Interface substitutions in a minibinder against a Chloroflexota transglutaminase-like domain-containing protein

The binder covered a broad surface of its target, a transglutaminase-like domain-containing protein from Chloroflexota. This surface comprised an exposed strand edge, neighbouring polar loops and a hydrophobic patch bordered by helices. The 67-residue starting design laid its N-terminal loop across the target, paired a short strand with the exposed edge and covered the remainder with four helices and their connecting loops.

Target sequence: MGKLLFMLETESQRRGLIQPGQDIDAKAAFALVRDMPYQRASSRAPEAVIQEWRGTCSGKHYLLDRIFEEEGMESKVIMCTHRFTEETTANYPSELREVVARGPVPDVHTYVRLKTDAGWMTVDATWPAKTEPLGMTVNS

Starting binder sequence: WAKPPYKGIEEEFEASSDEEDIAAILKVFTREEVELILEADGQSSLFYLFAKKKGMSLEEFLNYFFF

Computed backbone of the complex, before any changes:
């Protein structure tokens, strides 16, 4: 078990999210990190994200990339450019859509590609499960 | 499994140093657009802009929508 997965396991237990002595695998680590509040930690450092129990796409995904690598998996951090448009934000609350109504909003997004037997797989833990009713994409 | 949270991806690239990442972003976005992205500092630019327009921090804004 790598250092970061052990830290995540310990902090998850401290927060009552897993049972004492419960080991977590990479899939459980994904779900725990996903459900951290979408907020910046004091830095993108993986230790800060775990200790403060919060992250945005960059904080969450740099942490997951490091966990996967420490567990002997092959992963990489991907960045992409996109724009929020009226079309892509149709499910968002109307107040957010007002910002987009004045023109597309540029954004950069960070996520992970993980190597599997079937090829490279996208891993995106950005949005906690509780944000799904607001139109956010939540993965499991 | 993982669905992409955003559609209309214009460019993808493997993350590297901050300097190389900014250089790659500048191939797609104007300096003003990059300044916004840097100001948002790892946060969604849309949520950042809305929170800033409302005079609240992004943290206050997320509490408003998510608890």
């Amino acid at each position: 078990m790598g250092k970061l997965l052990f830290m995540l396991e310990t902090e998850s237990q401290r927060r009552g999210l897993i049972q004492p002595g419960q080991d977590i695998d990479a899939k459980a680590a994904f779900a725990l990190v996903r459900d951290m509040p979408y907020q910046r930690a004091s830095s993108r450092a993986p230790e800060a994200v775990i200790q403060e129990w919060r992250g945005t796409c960059s904080g969450k995904h740099y942490l997951l990339d490091r966990i996967f690598e420490e567990e002997g998996m092959e992963s990489k951090v991907i960045m992409c450019t996109h724009r929020f448009t009226e079309e892509t934000t149709a499910n968002y609350p109307s107040e957010l859509r007002e910002v987009v109504a004045r023109g597309p909003v540029p954004d950069v997004h960070t996520y992970v590609r993980l190597k599997t037997d079937a090829g490279w797989m996208t891993v995106d833990a950005t949005w906690p499960a509780k944000t799904e009713p607001l139109g956010m994409t939540v993965n499991s | 499994w993982a669905k992409p949270p955003y559609k209309g991806i214009e460019e993808e690239f493997e993350a590297s140093s901050d300097e190389e990442d900014i250089a790659a972003i500048l191939k797609v976005f104007t300096r003003e657009e990059v300044e916004l992205i840097l100001e948002a500092d790892g946060q969604s630019s849309l949520f950042y802009l809305f929170a800033k327009k409302k005079g609240m921090s992004l943290e206050e804004f997320l509490n408003y929508f998510f608890f």

All structures and binding effects described here were predicted by computation, not measured. Each candidate was made from the baseline, the best design up to that point, and compared with it.

1. The binder with Tyr6Phe/Ser45Ala/Phe61Leu was predicted to match the baseline, which remained the starting design. Ala45 gave up the serine's side-chain hydrogen bonds to target Pro106 and Asp107 but kept its backbone bond to the latter. Phe6 still lay against target His82 and His109, though no longer Phe84, and Leu61 lost a marginal contact. Neither hydroxyl appeared essential.

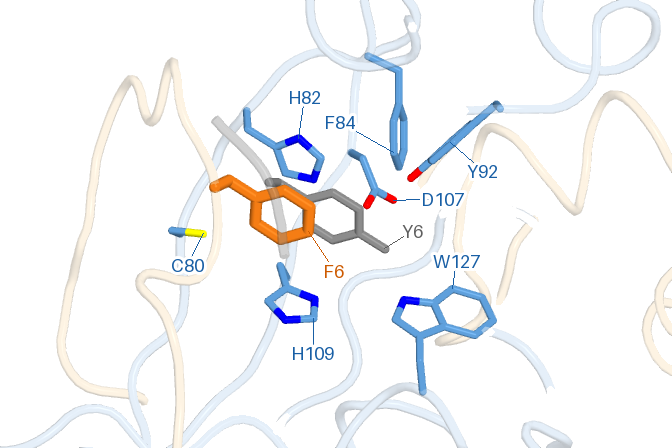
Tyr6Phe near target His82, Phe84 and His109, with the old side chain gray, the new one orange and target residues blue. The close-ups each come from a single predicted structure, whose polar contacts are dashed; a bond that most other predictions lack is treated as absent in the text.

2. The predicted effect of Phe13Leu/Ala15Leu/Asp41Val on binding was strongly negative, and the candidate was discarded. Backbone pairing at binder positions 13 and 15 survived, but Leu13 lost the ring's packing against target Met79. Val41 touched target Arg40 without the aspartate's salt bridge. Either loss, or the added bulk at position 15, could have contributed.

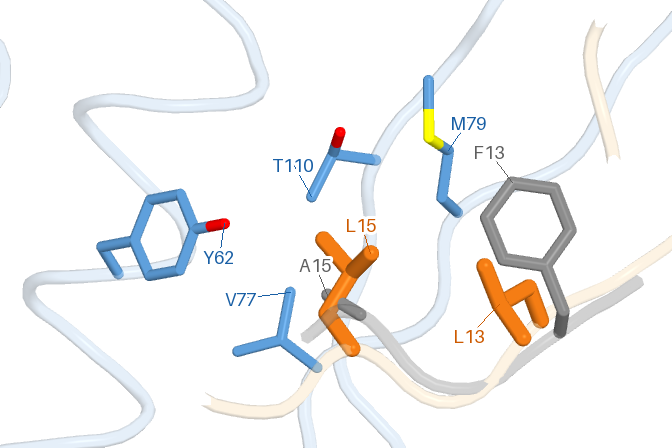
Ala15Leu and Phe13Leu with target Tyr62, Val77 and Met79.

3. The computed outcome of Trp1Met/Ala2Phe/Val28Thr was no real change in binding, so the baseline stood. Met1 lost the tryptophan's contact with target Met121 and its backbone bond to target Ser140. Phe2 settled against target Thr122 and Asp124, and Thr28 added a hydrogen bond to target Thr81. The gains may have offset the losses.

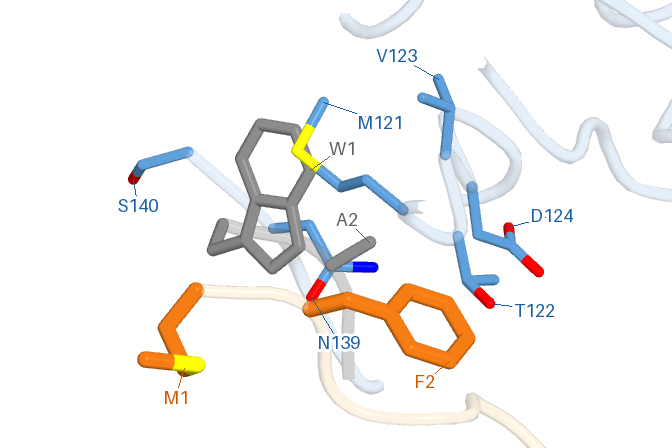
Trp1Met and Ala2Phe with target Met121, Thr122, Asp124 and Ser140.

4. Leu46Val/Phe66Ser came out level with the baseline in the prediction and was not kept. Val46 stayed in the hydrophobic patch, exchanging target Tyr92 and Val100 for Leu96 and Val105. Ser66 lost the ring's contacts with target Trp127, Thr131 and Leu134. New polar links, from binder Lys53 to target Glu98 and binder Tyr64 to target Glu95, possibly compensated.

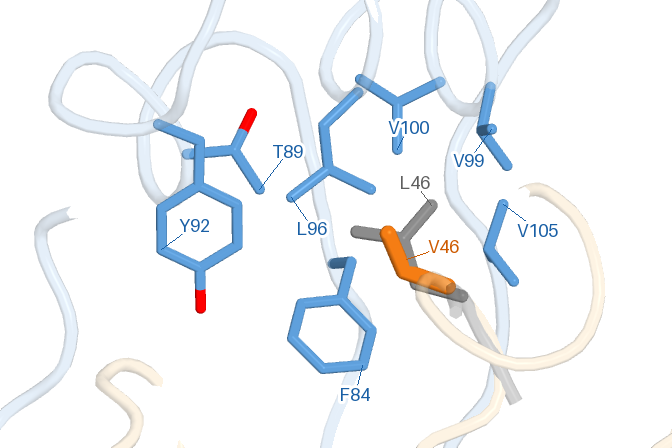
Leu46Val with target Phe84, Tyr92, Leu96 and Val99.

5. With Phe29Met/Ile37Ser/Asp41Ala in place, the binder was predicted to underperform the baseline and was set aside. Ser37 retained only Val108 of the isoleucine's three target partners, and Ala41 could not form the salt bridge to target Arg40. Met29 left target Arg83 and reached Asp107 and Val108, apparently too little to make up the difference.

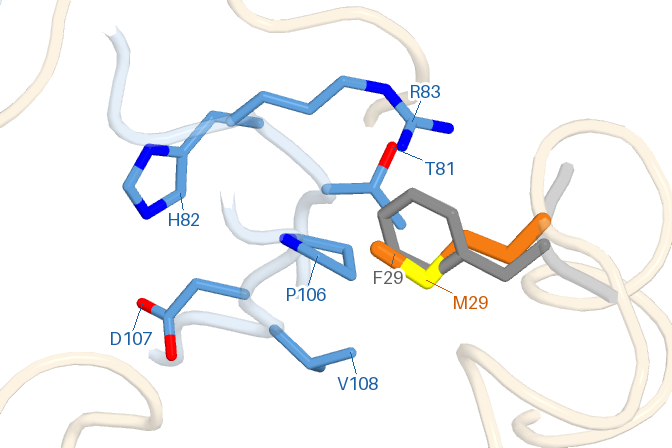
Phe29Met with target Thr81, Arg83, Pro106 and Val108.

6. The binder with Ala15Leu/Phe29Ile fell far short of the baseline in predicted binding and was dropped. Ile29 only grazed target Thr81, whereas phenylalanine had covered it along with target Arg83 and Pro106. Leu15 kept the alanine's contacts, but binder Phe13 lost its packing against target Met79, and binder Asp18 its salt bridge to target Arg44. Both candidates carrying Leu15 had fared badly, suggesting crowding, although neither isolated it.

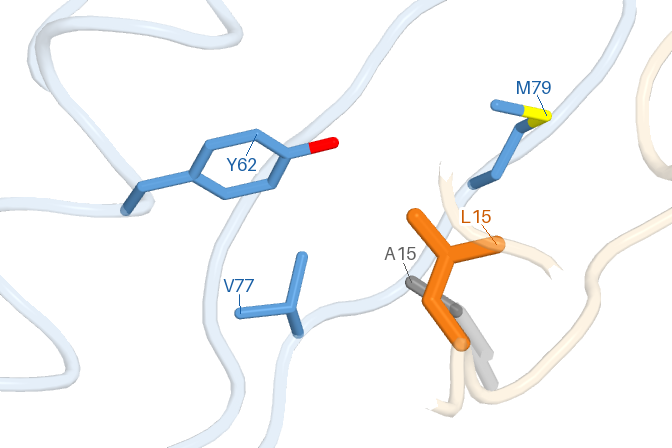
Ala15Leu with target Tyr62, Val77 and Met79.

7. The modelled effect of Phe13Trp/Ala40Glu on binding was strongly negative, leaving the baseline unchanged. Trp13 kept its hold on target Met79 and extended to Cys80 and Thr81. Glu40, however, placed a negative charge beside target Asp107, which also lost contact with binder Ile37. Repulsion was a plausible cause, although a cost from the larger ring could not be excluded.

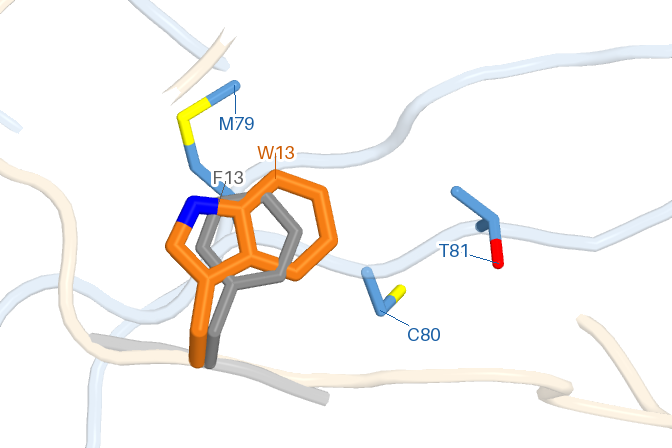
Phe13Trp with target Met79, Cys80 and Thr81.

8. The predicted outcome of Trp1Met/Ala2Phe/Ser45Pro was essentially unchanged binding, and nothing was carried forward. Met1 again lost the tryptophan's contacts, while Phe2 lay against target Phe30, Thr122, Val123 and Asn139. Pro45, having neither a hydroxyl nor an amide hydrogen, touched target Asp107 without any of the serine's hydrogen bonds. Those bonds seemed dispensable in this combination.

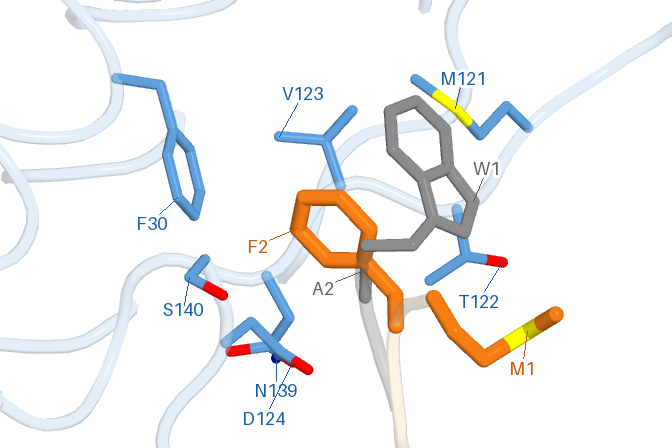
Trp1Met and Ala2Phe with target Phe30, Met121, Val123 and Asn139.

9. Ser44Thr/Ser45Asp came out far behind the baseline in computed binding and was rejected. Asp45 abandoned target Pro106 and Asp107 for a salt bridge to target Arg40 and a hydrogen bond to target Thr56. The backbone bonds from binder positions 42 and 44 to target Thr56 and Tyr38 disappeared. Repulsion from target Asp107 may have displaced the whole loop.

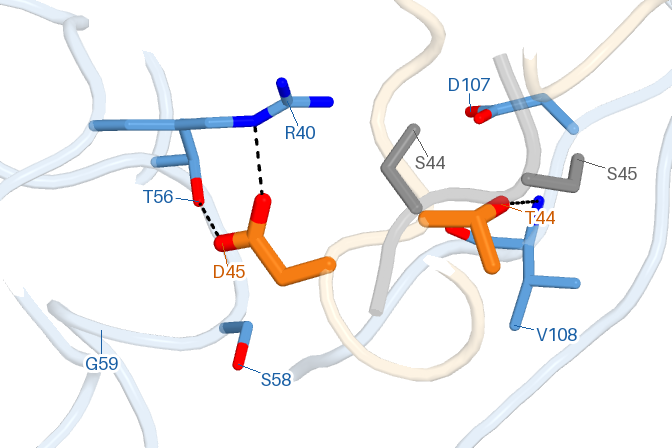
Ser45Asp and Ser44Thr with target Arg40, Thr56 and Asp107, the old binder overlaid on the new pose.

10. With Gly8Tyr/Phe61Tyr in place, the binder was expected to match the baseline, which was retained. Tyr8 rested on target Thr88 and Tyr61 on target Leu96, where the original residues had made only glancing contacts. Binder Pro5 lost contact with target His109. Extra aromatic surface at these positions brought no evident benefit.

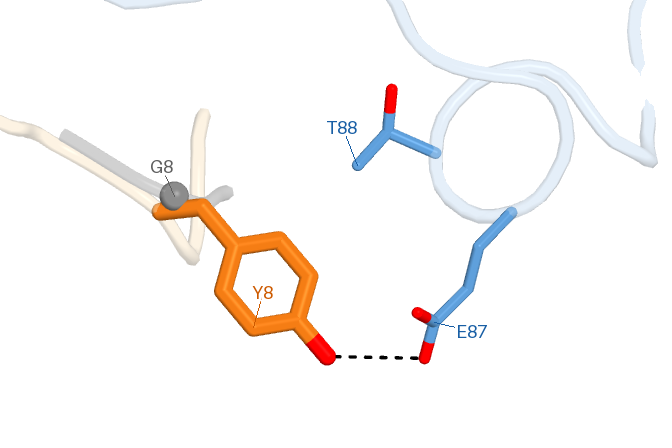
Gly8Tyr with target Glu87 and Thr88.

11. The binder with Ala2Phe/Pro5Ala was predicted to outbind the baseline and replaced it. Phe2 packed against target Phe30, Met121, Thr122 and Val123, a surface the alanine had scarcely reached. Ala5 traded the proline's packing for backbone hydrogen bonds to target Asp124 and Thr137 and contact with Thr126, plausibly helped by its freed amide hydrogen. Phe2 had earlier appeared without a gain, but only alongside Trp1Met, so the benefit could have come from Ala5, from pairing Phe2 with Trp1, or from both.

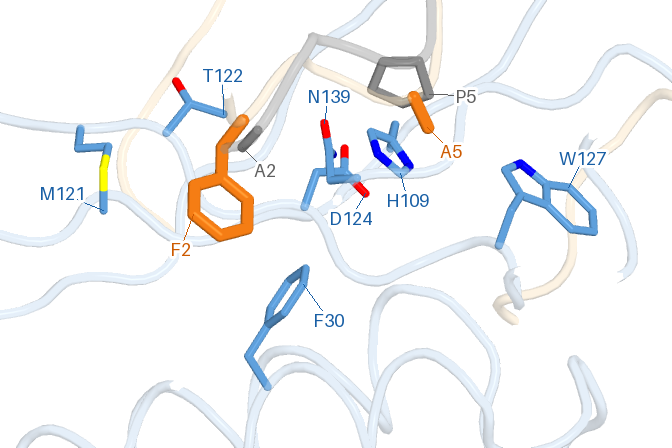
Pro5Ala and Ala2Phe with target Phe30, His109, Met121 and Asp124.

12. The computed effect of Pro4Leu/Ser45Thr on binding was positive, and both substitutions entered the baseline. Leu4 kept the proline's contact with target Thr122 and also reached Tyr111. Thr45 preserved all of the serine's hydrogen bonds to target Pro106 and Asp107 while adding a methyl group. Binder Trp1 also gained target Phe68. Added hydrophobic packing was a likely explanation, though the two substitutions were not separated.

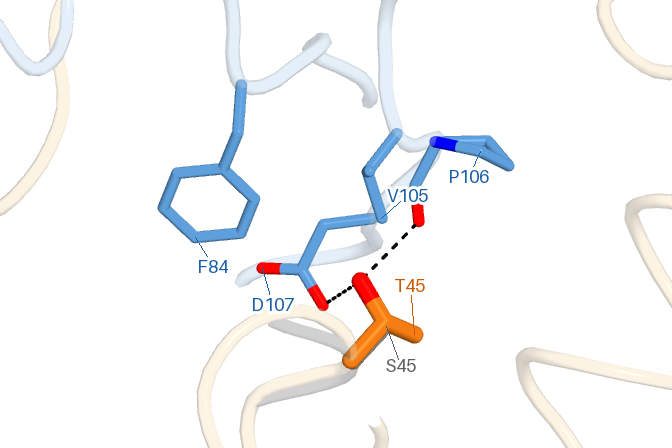
Ser45Thr with target Phe84, Val105, Pro106 and Asp107.

13. The modelled outcome of Leu36Glu/Asp41Glu/Gln43Glu was a loss of binding, so it was not adopted. Glu41 kept the salt bridge to target Arg40, and Glu43 added another. However, Glu36 lost the leucine's packing against target Pro106, and binder Thr45 lost its hydrogen bond to that residue. The extra charge pair apparently did not repay the looser hold on the proline.

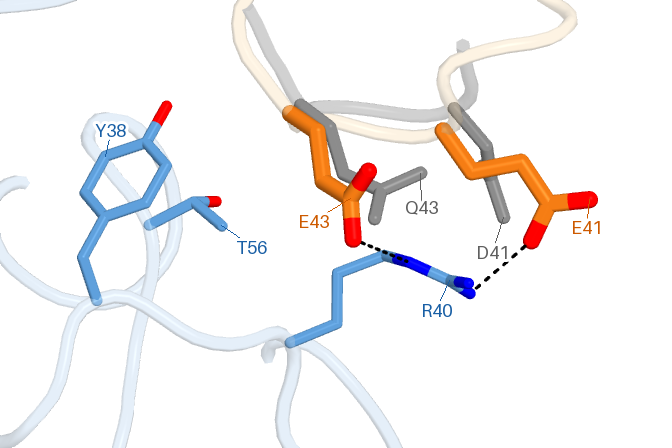
Gln43Glu and Asp41Glu with target Tyr38, Arg40 and Thr56.

14. Val28Thr/Phe65Leu was predicted to come out behind the baseline and was discarded. Thr28 touched target Thr81 as valine had, and Leu65 packed against target Leu134, which the baseline's phenylalanine only brushed. Binder Ile37 lost contact with target Asp107, but other packing was gained. The contacts did not clearly explain the decline.

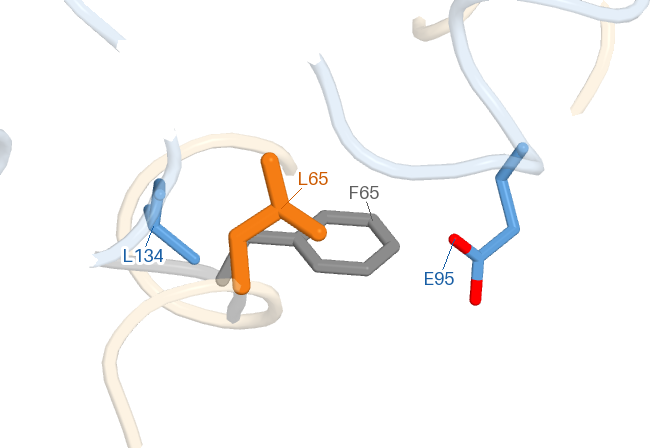
Phe65Leu with target Glu95 and Leu134.

15. With Ile25Trp/Phe29Gln/Ser44Val in place, the binder greatly underperformed the baseline in the prediction and was dropped. Gln29 lost all of the ring's contacts, and Trp25 shifted from target Val108 to Thr81. Val44 exchanged a backbone bond to target Tyr38 for packing against target Tyr38, Phe84 and Trp127. Binder Phe13 and Asp21 also stopped packing against target Met79, suggesting that the disturbance had spread to the strand edge.

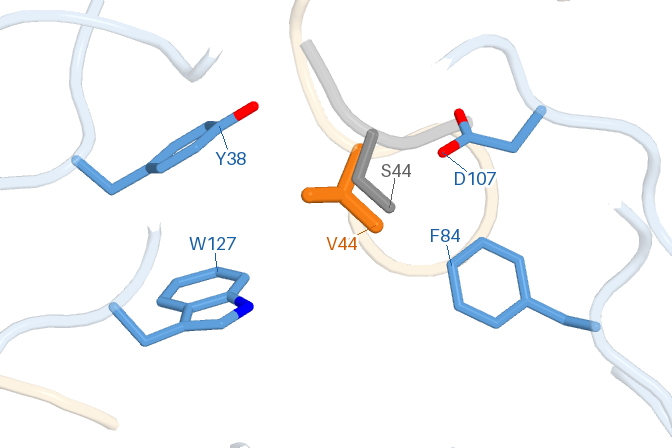
Ser44Val with target Tyr38, Phe84 and Trp127.

16. The binder with Gln43Val/Phe50Arg/Leu58Val was computed to outbind the baseline and took its place. Arg50 preserved the phenylalanine's packing against target Glu95, Leu96 and Val99, while adding salt bridges to target Glu95 and Glu98 and a hydrogen bond to the Glu95 backbone. Its long aliphatic stem and charged tip seemed well suited to this acidic rim of the hydrophobic patch. Val43 stayed against target Arg40, which Val58 only skimmed. Arg50 offered the clearest chemical explanation but was not tried alone.

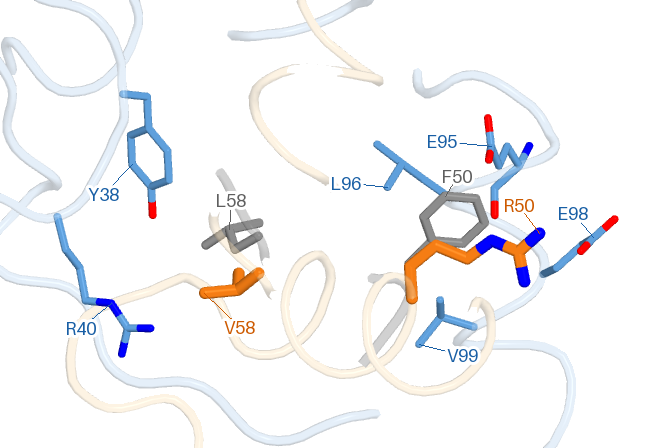
Phe50Arg and Leu58Val with target Arg40, Glu95, Leu96 and Glu98.

17. The predicted effect of Glu12Tyr/Asn63Thr on binding was neutral, and the baseline was kept. Tyr12 lost the glutamate's hydrogen bond to target Tyr111 and salt bridge to target Arg113, but lay against target Ile78 as well as Cys80. Thr63 maintained the hydrogen bond to target Gln39. Packing may have replaced polar bonding at position 12.

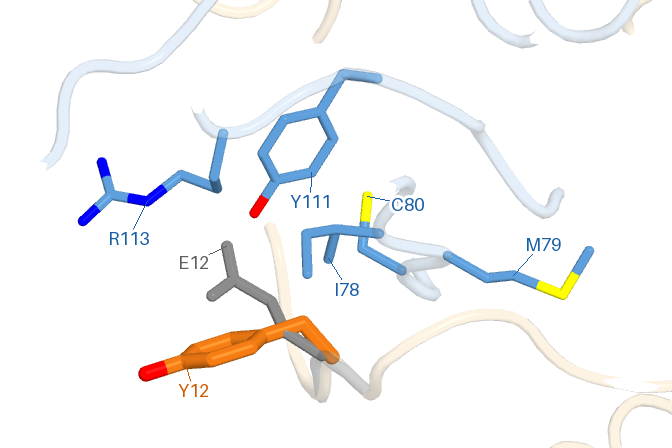
Glu12Tyr with target Ile78, Cys80, Tyr111 and Arg113.

18. The computed outcome of Asp41Gln/Phe47Arg was a large loss of binding, and the candidate was rejected. Phe47 had sat against target Leu96, Trp127 and Met136, whereas Arg47 made no lasting contact, probably because that nonpolar site offered its charge no acidic partner. Gln41 lost both links to target Arg40, and binder positions 42 to 44 lost their contacts with target Thr56, Arg40 and Tyr38. Either substitution could have dislodged this loop.

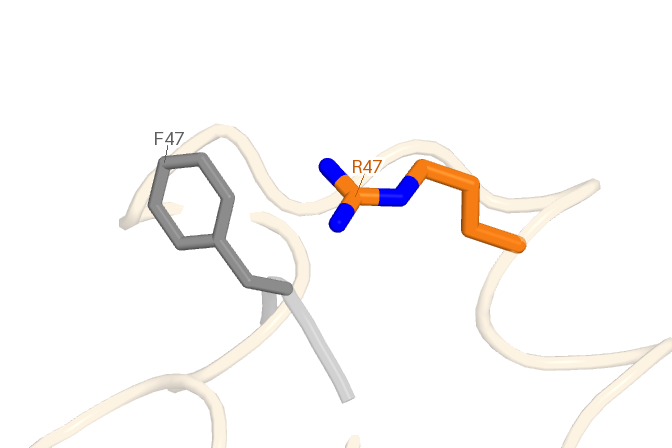
Phe47Arg, with the old binder overlaid on the new pose and no target residue close enough to be drawn.

The best design overall was candidate 16, which carried Ala2Phe/Pro4Leu/Pro5Ala/Gln43Val/Ser45Thr/Phe50Arg/Leu58Val relative to the start. It was predicted to bind far better than the starting design, and its interface was modelled with confidence.

Final binder sequence: WFKLAYKGIEEEFEASSDEEDIAAILKVFTREEVELILEADGVSTLFYLRAKKKGMSVEEFLNYFFF

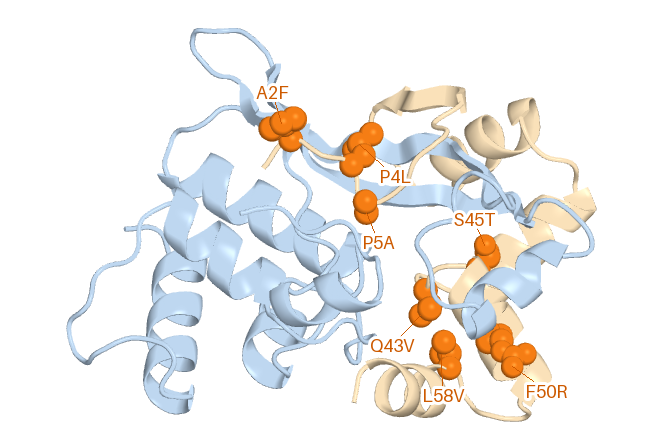
The final complex, with the target pale blue, the binder pale orange and side chains that differ from the start as orange spheres.

Taken together, the predictions favored a binder that paired the backbone of residues 10 to 15 with target Val77, Met79 and Thr81, keeping Phe13 and a small Ala15. Hydrophobic binder residues Ile25, Phe29, Leu36 and Ile37 covered the surface around target Pro106 and Val108, while Phe47 and an aliphatic residue at position 46 filled the hydrophobic patch. The loop between these groups fared best with Asp41 facing target Arg40, serine at position 44 and a small uncharged residue at position 45, threonine in the best design. Predicted gains, always from combined substitutions, came with aromatic residues at both positions 1 and 2, leucine and alanine replacing the prolines at 4 and 5, and arginine at 50 beside target Glu95 and Glu98.

The predictions disfavored candidates with an acidic residue at binder position 40 or 45, near target Asp107, extra bulk at 15, or polar replacements at the hydrophobic positions 29, 36, 37 and 47. Every candidate that altered binder Phe13, Phe29, Asp41 or Ser44 also lost ground, although none changed these alone. Charge appeared most useful where it met an opposite charge and preserved the packing already in place.